# A minibinder for an MmcQ/YjbR family protein

The target is an MmcQ/YjbR family DNA-binding protein from Bacteroidota.

Target sequence: MVDVHTFKTLALALPDTEELPHFDRASFRWKKKIFATLRESDSLGMVQLSLTDQDVFCAFDSGQAFYPVPNAWGKGGSTFVNLSLVREDMLADALNCAYQNLISKHTAKGKKK

Starting binder: MSEKEREMYRRIGRRLERDDPDLARKLKIVLKSVKENGSGDFQVKILMQEYEKRLGERFREVAREELKRFLQ

The predicted pose of the binder on its target:
Amino acid sequence: MVDVHTFKTLALALPDTEELPHFDRASFRWKKKIFATLRESDSLGMVQLSLTDQDVFCAFDSGQAFYPVPNAWGKGGSTFVNLSLVREDMLADALNCAYQNLISKHTAKGKKK
Amino acid sequence: MSEKEREMYRRIGRRLERDDPDLARKLKIVLKSVKENGSGDFQVKILMQEYEKRLGERFREVAREELKRFLQ
Repeated sequence: MVDVHTFKTLALALPDTEELPHFDRASFRWKKKIFATLRESDSLGMVQLSLTDQDVFCAFDSGQAFYPVPNAWGKGGSTFVNLSLVREDMLADALNCAYQNLISKHTAKGKKK
Repeated sequence: MSEKEREMYRRIGRRLERDDPDLARKLKIVLKSVKENGSGDFQVKILMQEYEKRLGERFREVAREELKRFLQ
């Protein structure tokens, strides 16, 4: 089980990240782009993973701890995190994967913009 | 994880590539992330659990042999 404070601490420990409000959630961003969010009211985390990383994380515990968002965003890699079912090391790995996915996408898109 | 430990997992993936090409591909990607980004230890654990579920004793035999090699 991981609490809201630990989620935020882990997300903000990643280089050059910041927390900003986003609708009813906290968002965690690098260069203005979201790699994770947290709905504090019910402790629902979300990480923006590559499809490969999503598939691997969702295999853990038959998809109870990590599961795709149930819409088009989920098909693109957005993944809910049930904070009651993860340890801190699991969450840290997922957050770093989301962060690295964002950096990878930013580098590729920078050449087109 | 250490470079020696990462190499152990790489060998497991290579030996089981024909047995489960999908898991071998994912393991290769995750191990690259471990080397480049310093993260992926939990993902490797997940992939080993998936190998055991899908391949059973075949996986356990390969893993045991590679672990023995790693400990030398």

All structures here are computed, and each change in binding is a model's prediction about the interface, not a measurement.

## The binder's helices and central loop

Round 1 replaces I with E at position 29, in the binder's second helix, and the variant is predicted to bind more weakly. A hydrophobic side chain gives way to a charged one, but neither version has a reliable placement on the target, so no particular contact can be blamed. The starting design remains the template, the best design so far, on which the next variant is built.

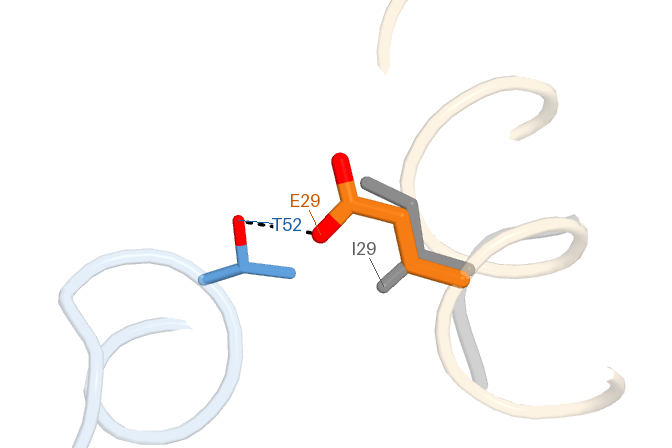
I to E at binder position 29 near target T52, with the old side chain in gray, the new one in orange and the target in blue. Dashes in these pictures mark polar contacts in a single prediction; the discussion ignores those that don't recur across predictions.

In round 2, L to R at position 71 gives a predicted loss. This puts a positive charge near the end of helix 4. The binding mode stays uncertain, leaving the loss unexplained.

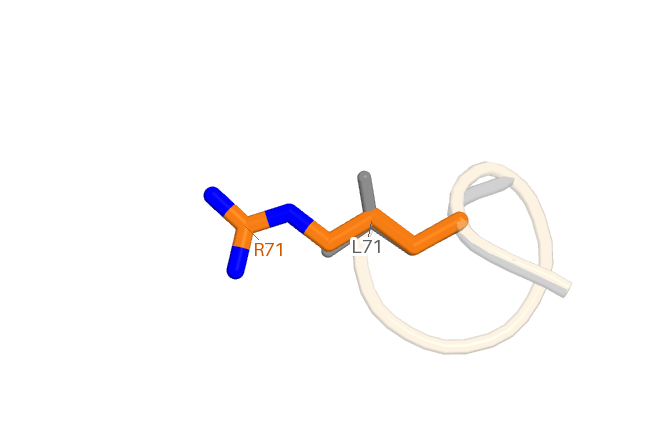
L to R at position 71, with the old binder overlaid on the new pose and no target residue close enough to draw.

Round 3, K to N at position 26, is predicted to impair binding. Helix 2 loses a charge and gains a residue less suited to helices, though without a dependable model of the complex neither effect can be tied to the result.

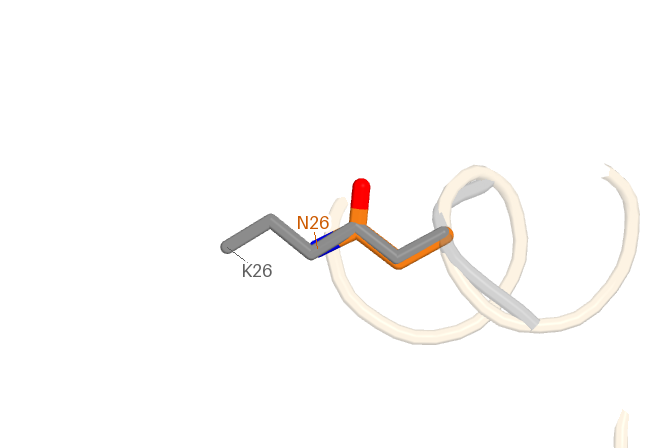
K to N at position 26, with the old binder overlaid on the new pose and no target residue within drawing range.

With Q to N at position 43, round 4 is predicted to bind more weakly. This helix 3 side chain keeps its amide on a shorter stem, and its partners are unclear in both forms.

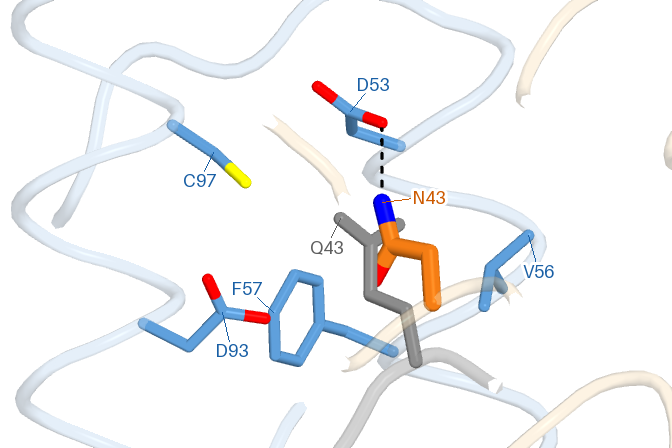
Q to N at position 43, with target D53, V56, F57, D93 and C97.

Round 5 makes N to D at position 37, for a predicted loss. In the loop between helices 2 and 3, aspartate preserves the shape but adds a charge and gives up a side-chain hydrogen-bond donor. The docking is too doubtful to show whether that matters.

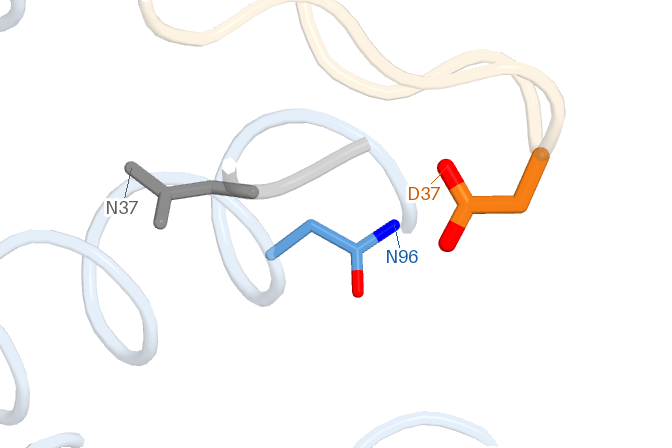
N to D at position 37 near target N96, with the old binder overlaid on the new pose.

Round 6 combines I to K at position 29 with L to P at position 47, and the pair is predicted to impair binding. Proline lacks the backbone NH that a helix needs and may distort helix 3. Its effect cannot be separated from the lysine's, and the complex remains ill defined.

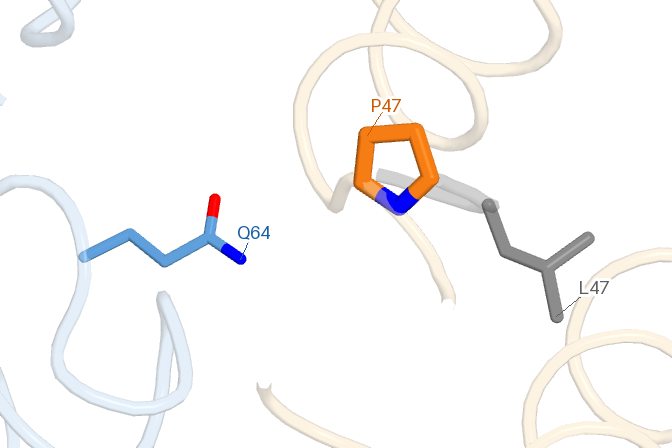
L to P at position 47 near target Q64, with the old binder overlaid on the new pose.

F to Y at position 42, in round 7, brings a predicted loss. The helix 3 ring gains a hydroxyl, which is costly to bury without a partner, but there are no trustworthy contacts against which to test that idea.

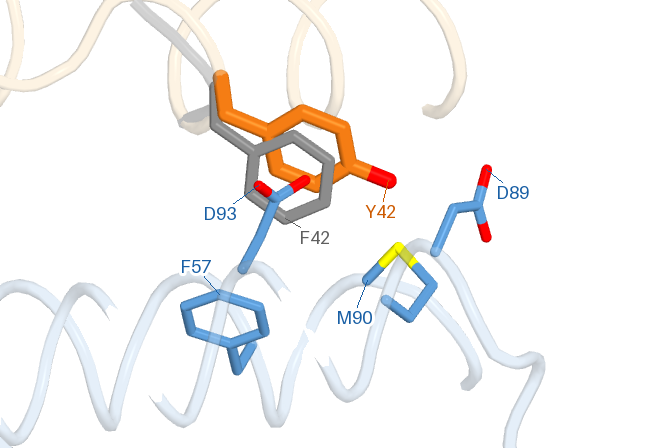
F to Y at position 42 with target F57, D89, M90 and D93, the old binder overlaid on the new pose.

Round 8 pairs K to R at position 26 with S to G at position 39, and is predicted to bind more weakly. The first replacement keeps a positive charge on helix 2, while the second makes the loop more flexible. Neither is carried forward, and the still uncertain structure offers no explanation.

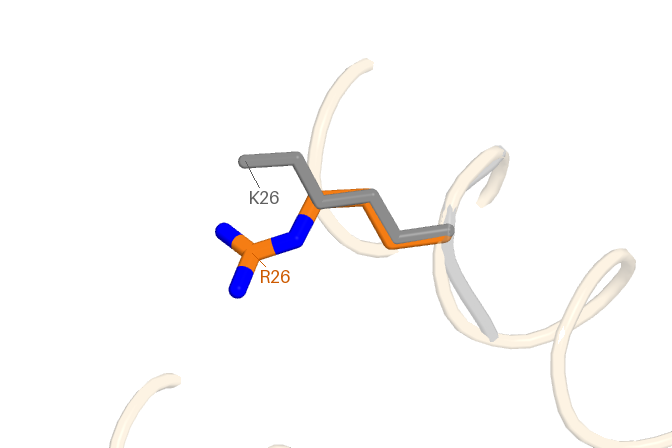
K to R at position 26, with the old binder overlaid on the new pose and no target residue near enough to show.

Round 9, A to S at position 24, is predicted to improve binding, and the variant becomes the template. The binder now takes up a defined position on the target. Yet S24, in helix 2, has no consistent partner there, so its contacts do not explain the gain. The effect may be indirect, perhaps through the way the binder's helices sit together.

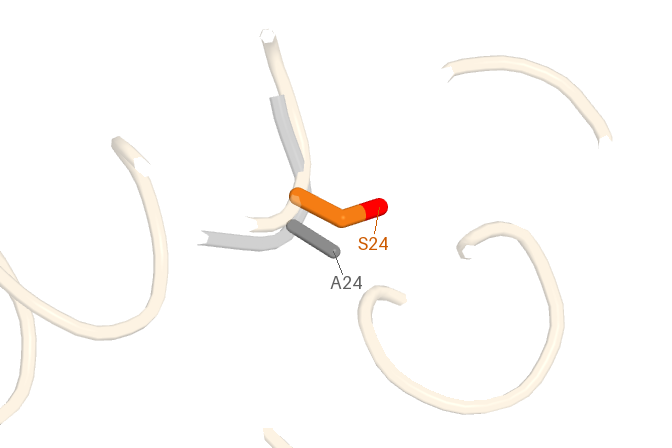
A to S at position 24, with no target residue close enough to draw.

## The surface around target T52, V56 and F57

Round 10 repeats I to E at position 29 on the new template, with a large predicted loss. I29 rests against target T52, whereas the glutamate variant cannot be placed reliably. A carboxylate may be a poor fit beside T52, whose neighbors include the acidic target residues D53 and D55.

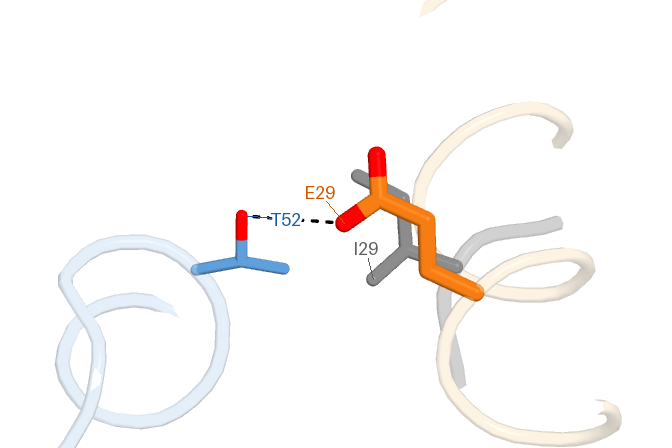
I to E at position 29, beside target T52.

In round 11, L to F at position 47 is predicted to impair binding greatly. L47 lies against target V56, a simple pairing of aliphatic side chains, and with phenylalanine the binding mode becomes uncertain. Since both residues are hydrophobic, shape is the likelier issue: the rigid ring may not fit where leucine does.

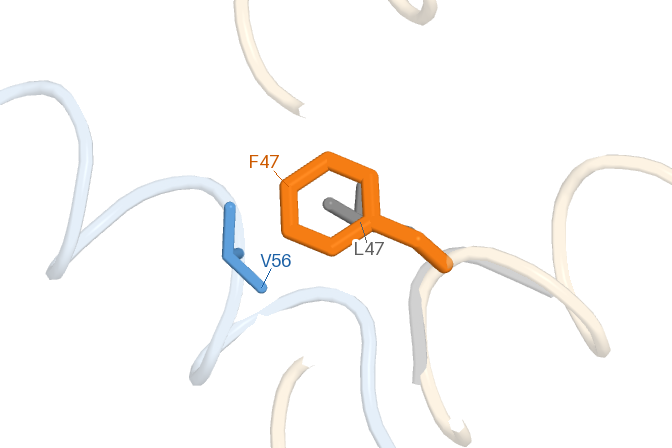
L to F at position 47 beside target V56, with the variant overlaid on the earlier pose.

Round 12 brings together I to M at position 29 and I to E at position 46, and is predicted to bind far more weakly. In the template, I29 touches target T52 and I46 nestles against target V56, F57 and F60. The variant has no dependable docking. Burying a charge in that nonpolar patch is a plausible cause, although this round cannot apportion the loss between the replacements.

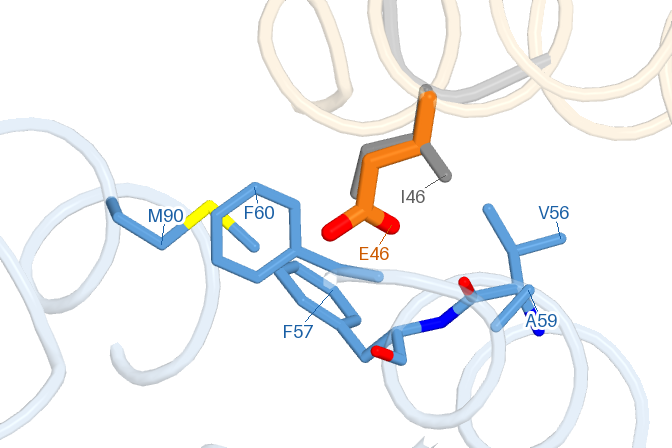
I to E at position 46 with target V56, F57, A59, F60 and M90, the variant overlaid on the earlier pose.

Q to A at position 43, in round 13, gives a large predicted gain and a new template. Q43 hydrogen-bonds to target D53 and presses against D53, V56 and F57. Alanine keeps only the contact with F57 and the backbone hydrogen bond to target D93. Elsewhere, binder D41 gains its own backbone hydrogen bond to D93, and I46 reaches target A59.

The small side chain probably lets helix 3 seat more snugly, which would outweigh the lost polar contact. Shortening to asparagine brings no predicted benefit in round 4, albeit on a different template, so the advantage may depend on removing the amide altogether.

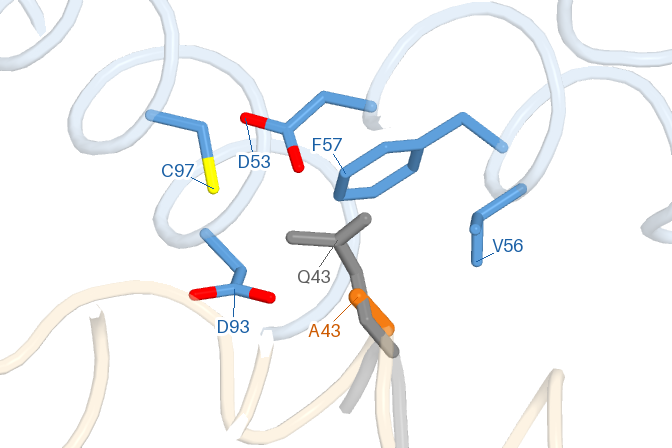
Q to A at position 43, with target D53, V56, F57, D93 and C97.

## The flanks at target A59 and T52

Round 14 makes E to Q at position 50 and is predicted to bind much more weakly. E50, farther along helix 3, leans on target A59, while the glutamine variant has no well-defined placement. The side chains are nearly the same size, which points to the charge, but E50 forms no salt bridge with the target and the contacts leave the reason open.

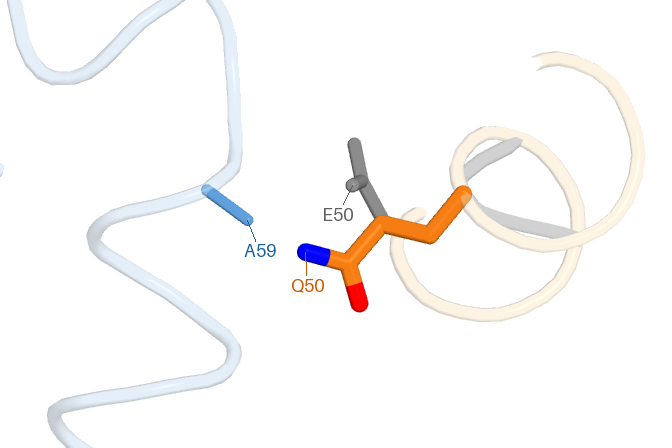
E to Q at position 50 beside target A59, with the variant overlaid on the earlier pose.

Round 15 joins I to E at position 29 with A to V at position 63, for a large predicted loss. E29 keeps the contact with target T52 and adds a hydrogen bond to it, and K26 gains packing against target D55. Position 63, in helix 4, has no regular target contact in either form.

In the loop, however, G38 loses its backbone hydrogen bond to target N96 and S39 leaves target C97. The binder may have shifted at the loop's expense. Glutamate is suspect from its earlier showings, though the valine may contribute.

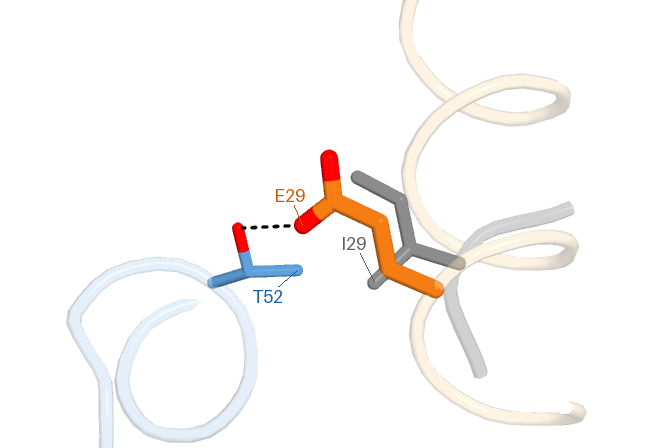
I to E at position 29, shown with target T52.

I to M at position 29 is tried alone in round 16 and is predicted to impair binding. Methionine still touches target T52, but binder K26 no longer does. As even this uncharged replacement falls short, isoleucine's compact, branched shape may matter in addition to its hydrophobicity.

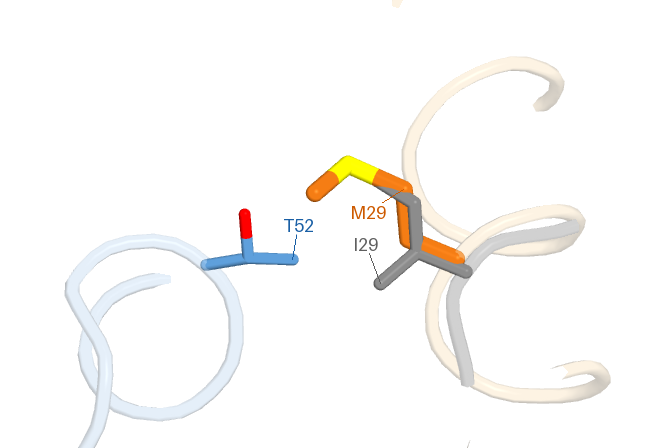
I to M at position 29, beside target T52.

Round 17 combines I to E at position 29 and E to Q at position 50, and is predicted to bind far more weakly. E29 again touches and hydrogen-bonds to target T52, Q50 keeps the contact with target A59, and G38 again loses its backbone bond to target N96. Each replacement has already given a predicted loss alone, and the added hydrogen bond does not rescue the pair.

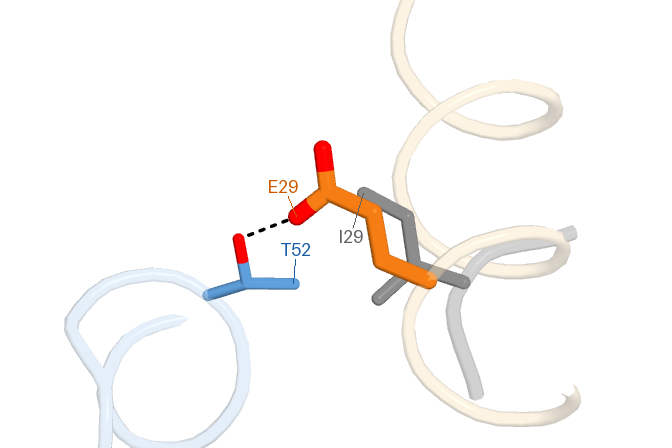
I to E at position 29, with target T52 alongside.

## The acidic sites at target D53, D55 and D93

In round 18, K to L at position 26 and G to I at position 40 together give a large predicted loss. In the template, K26 lies across target T52 and V56 and forms a salt bridge with target D55, while G40 makes a backbone hydrogen bond to target D93. The variant cannot be docked with any certainty. Leucine cannot form the salt bridge, and isoleucine may crowd a loop turn that glycine makes easily. Either could account for the result.

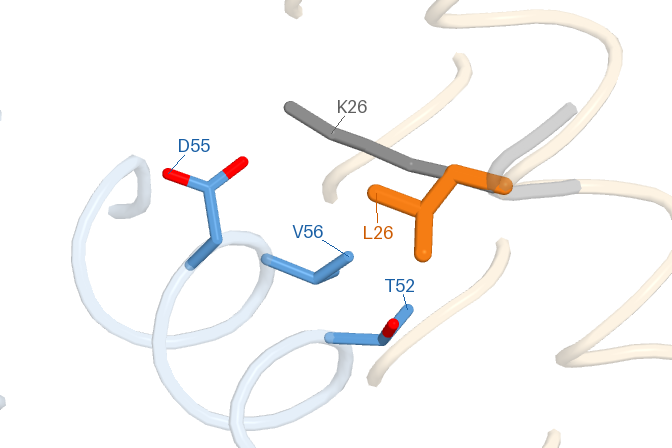
K to L at position 26 with target T52, D55 and V56, the variant overlaid on the earlier pose.

Round 19 makes V to Y at position 30 and D to K at position 41. The pair is predicted to improve binding and is kept. V30 only grazes target D53 and V56, whereas tyrosine spans the gap from helix 2, lying against both and hydrogen-bonding to D53. K41 retains the backbone bond to target D93, and its positive charge may suit that acidic neighborhood, although no salt bridge appears.

The surrounding contacts also rearrange. Binder N37 gains a backbone hydrogen bond to target N96 as G38 loses its own, and N37 also hydrogen-bonds to target Q100. K26 leaves target V56, and I29 leaves target T52. The tyrosine offers the most visible explanation, but neither replacement is tested alone, so the credit belongs to the pair.

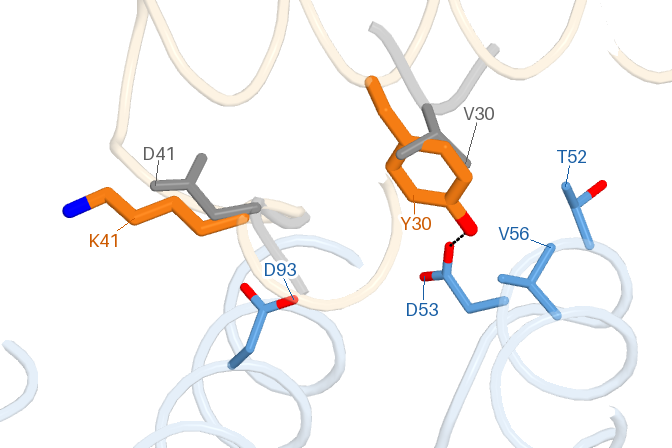
V to Y at position 30 and D to K at position 41, with target T52, D53, V56 and D93.

## The interface as a whole

The round 19 design is the best overall and is predicted to bind far more tightly than the start, with a confidently modelled interface. It carries A to S at position 24, V to Y at position 30, D to K at position 41 and Q to A at position 43.

Final binder: MSEKEREMYRRIGRRLERDDPDLSRKLKIYLKSVKENGSGKFAVKILMQEYEKRLGERFREVAREELKRFLQ

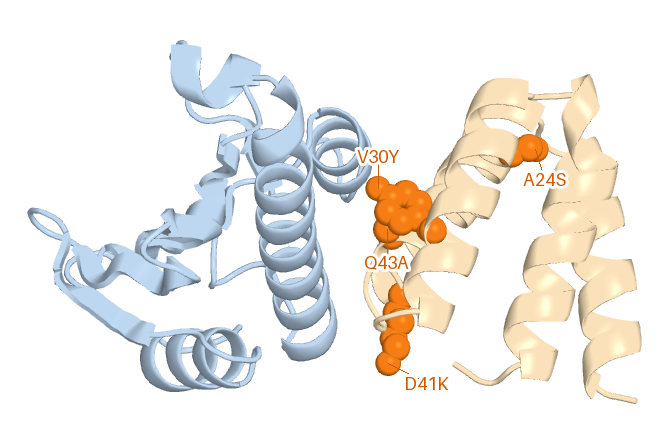
The final complex, with the target in pale blue, the binder in pale orange and side chains that differ from the start as orange spheres.

The predictions favor a binder whose third helix lays closely fitted nonpolar side chains on the target's hydrophobic patch. F42 meets target F57, F60 and M90, I46 covers V56, F57 and F60, and L47 rests on V56. Between them, position 43 does best with a small alanine against F57. Just as central is target D93, which takes backbone hydrogen bonds from binder positions 40 to 43, where glycine leads from the loop into the helix.

Around this core, the favored design places binder N37 against target N96 and Q100, S39 against N96 and C97, E50 against A59 and K26 against T52. It reaches target D53 with a tyrosine at position 30, accompanied by lysine at 41. Serine at 24 and isoleucine at 29 are also preferred, although neither holds a target contact in the final model.

The predictions argue against glutamate or methionine at 29, an added hydroxyl at 42, an amide at 43 or 50, and phenylalanine at 47. A charge at 46, proline at 47, bulk at 40 and leucine at 26 are also best avoided, on the weaker evidence of paired replacements. In these models, an extra hydrogen bond is no guarantee of a gain, and what seems to count most is how well helix 3 and its loop sit against the target.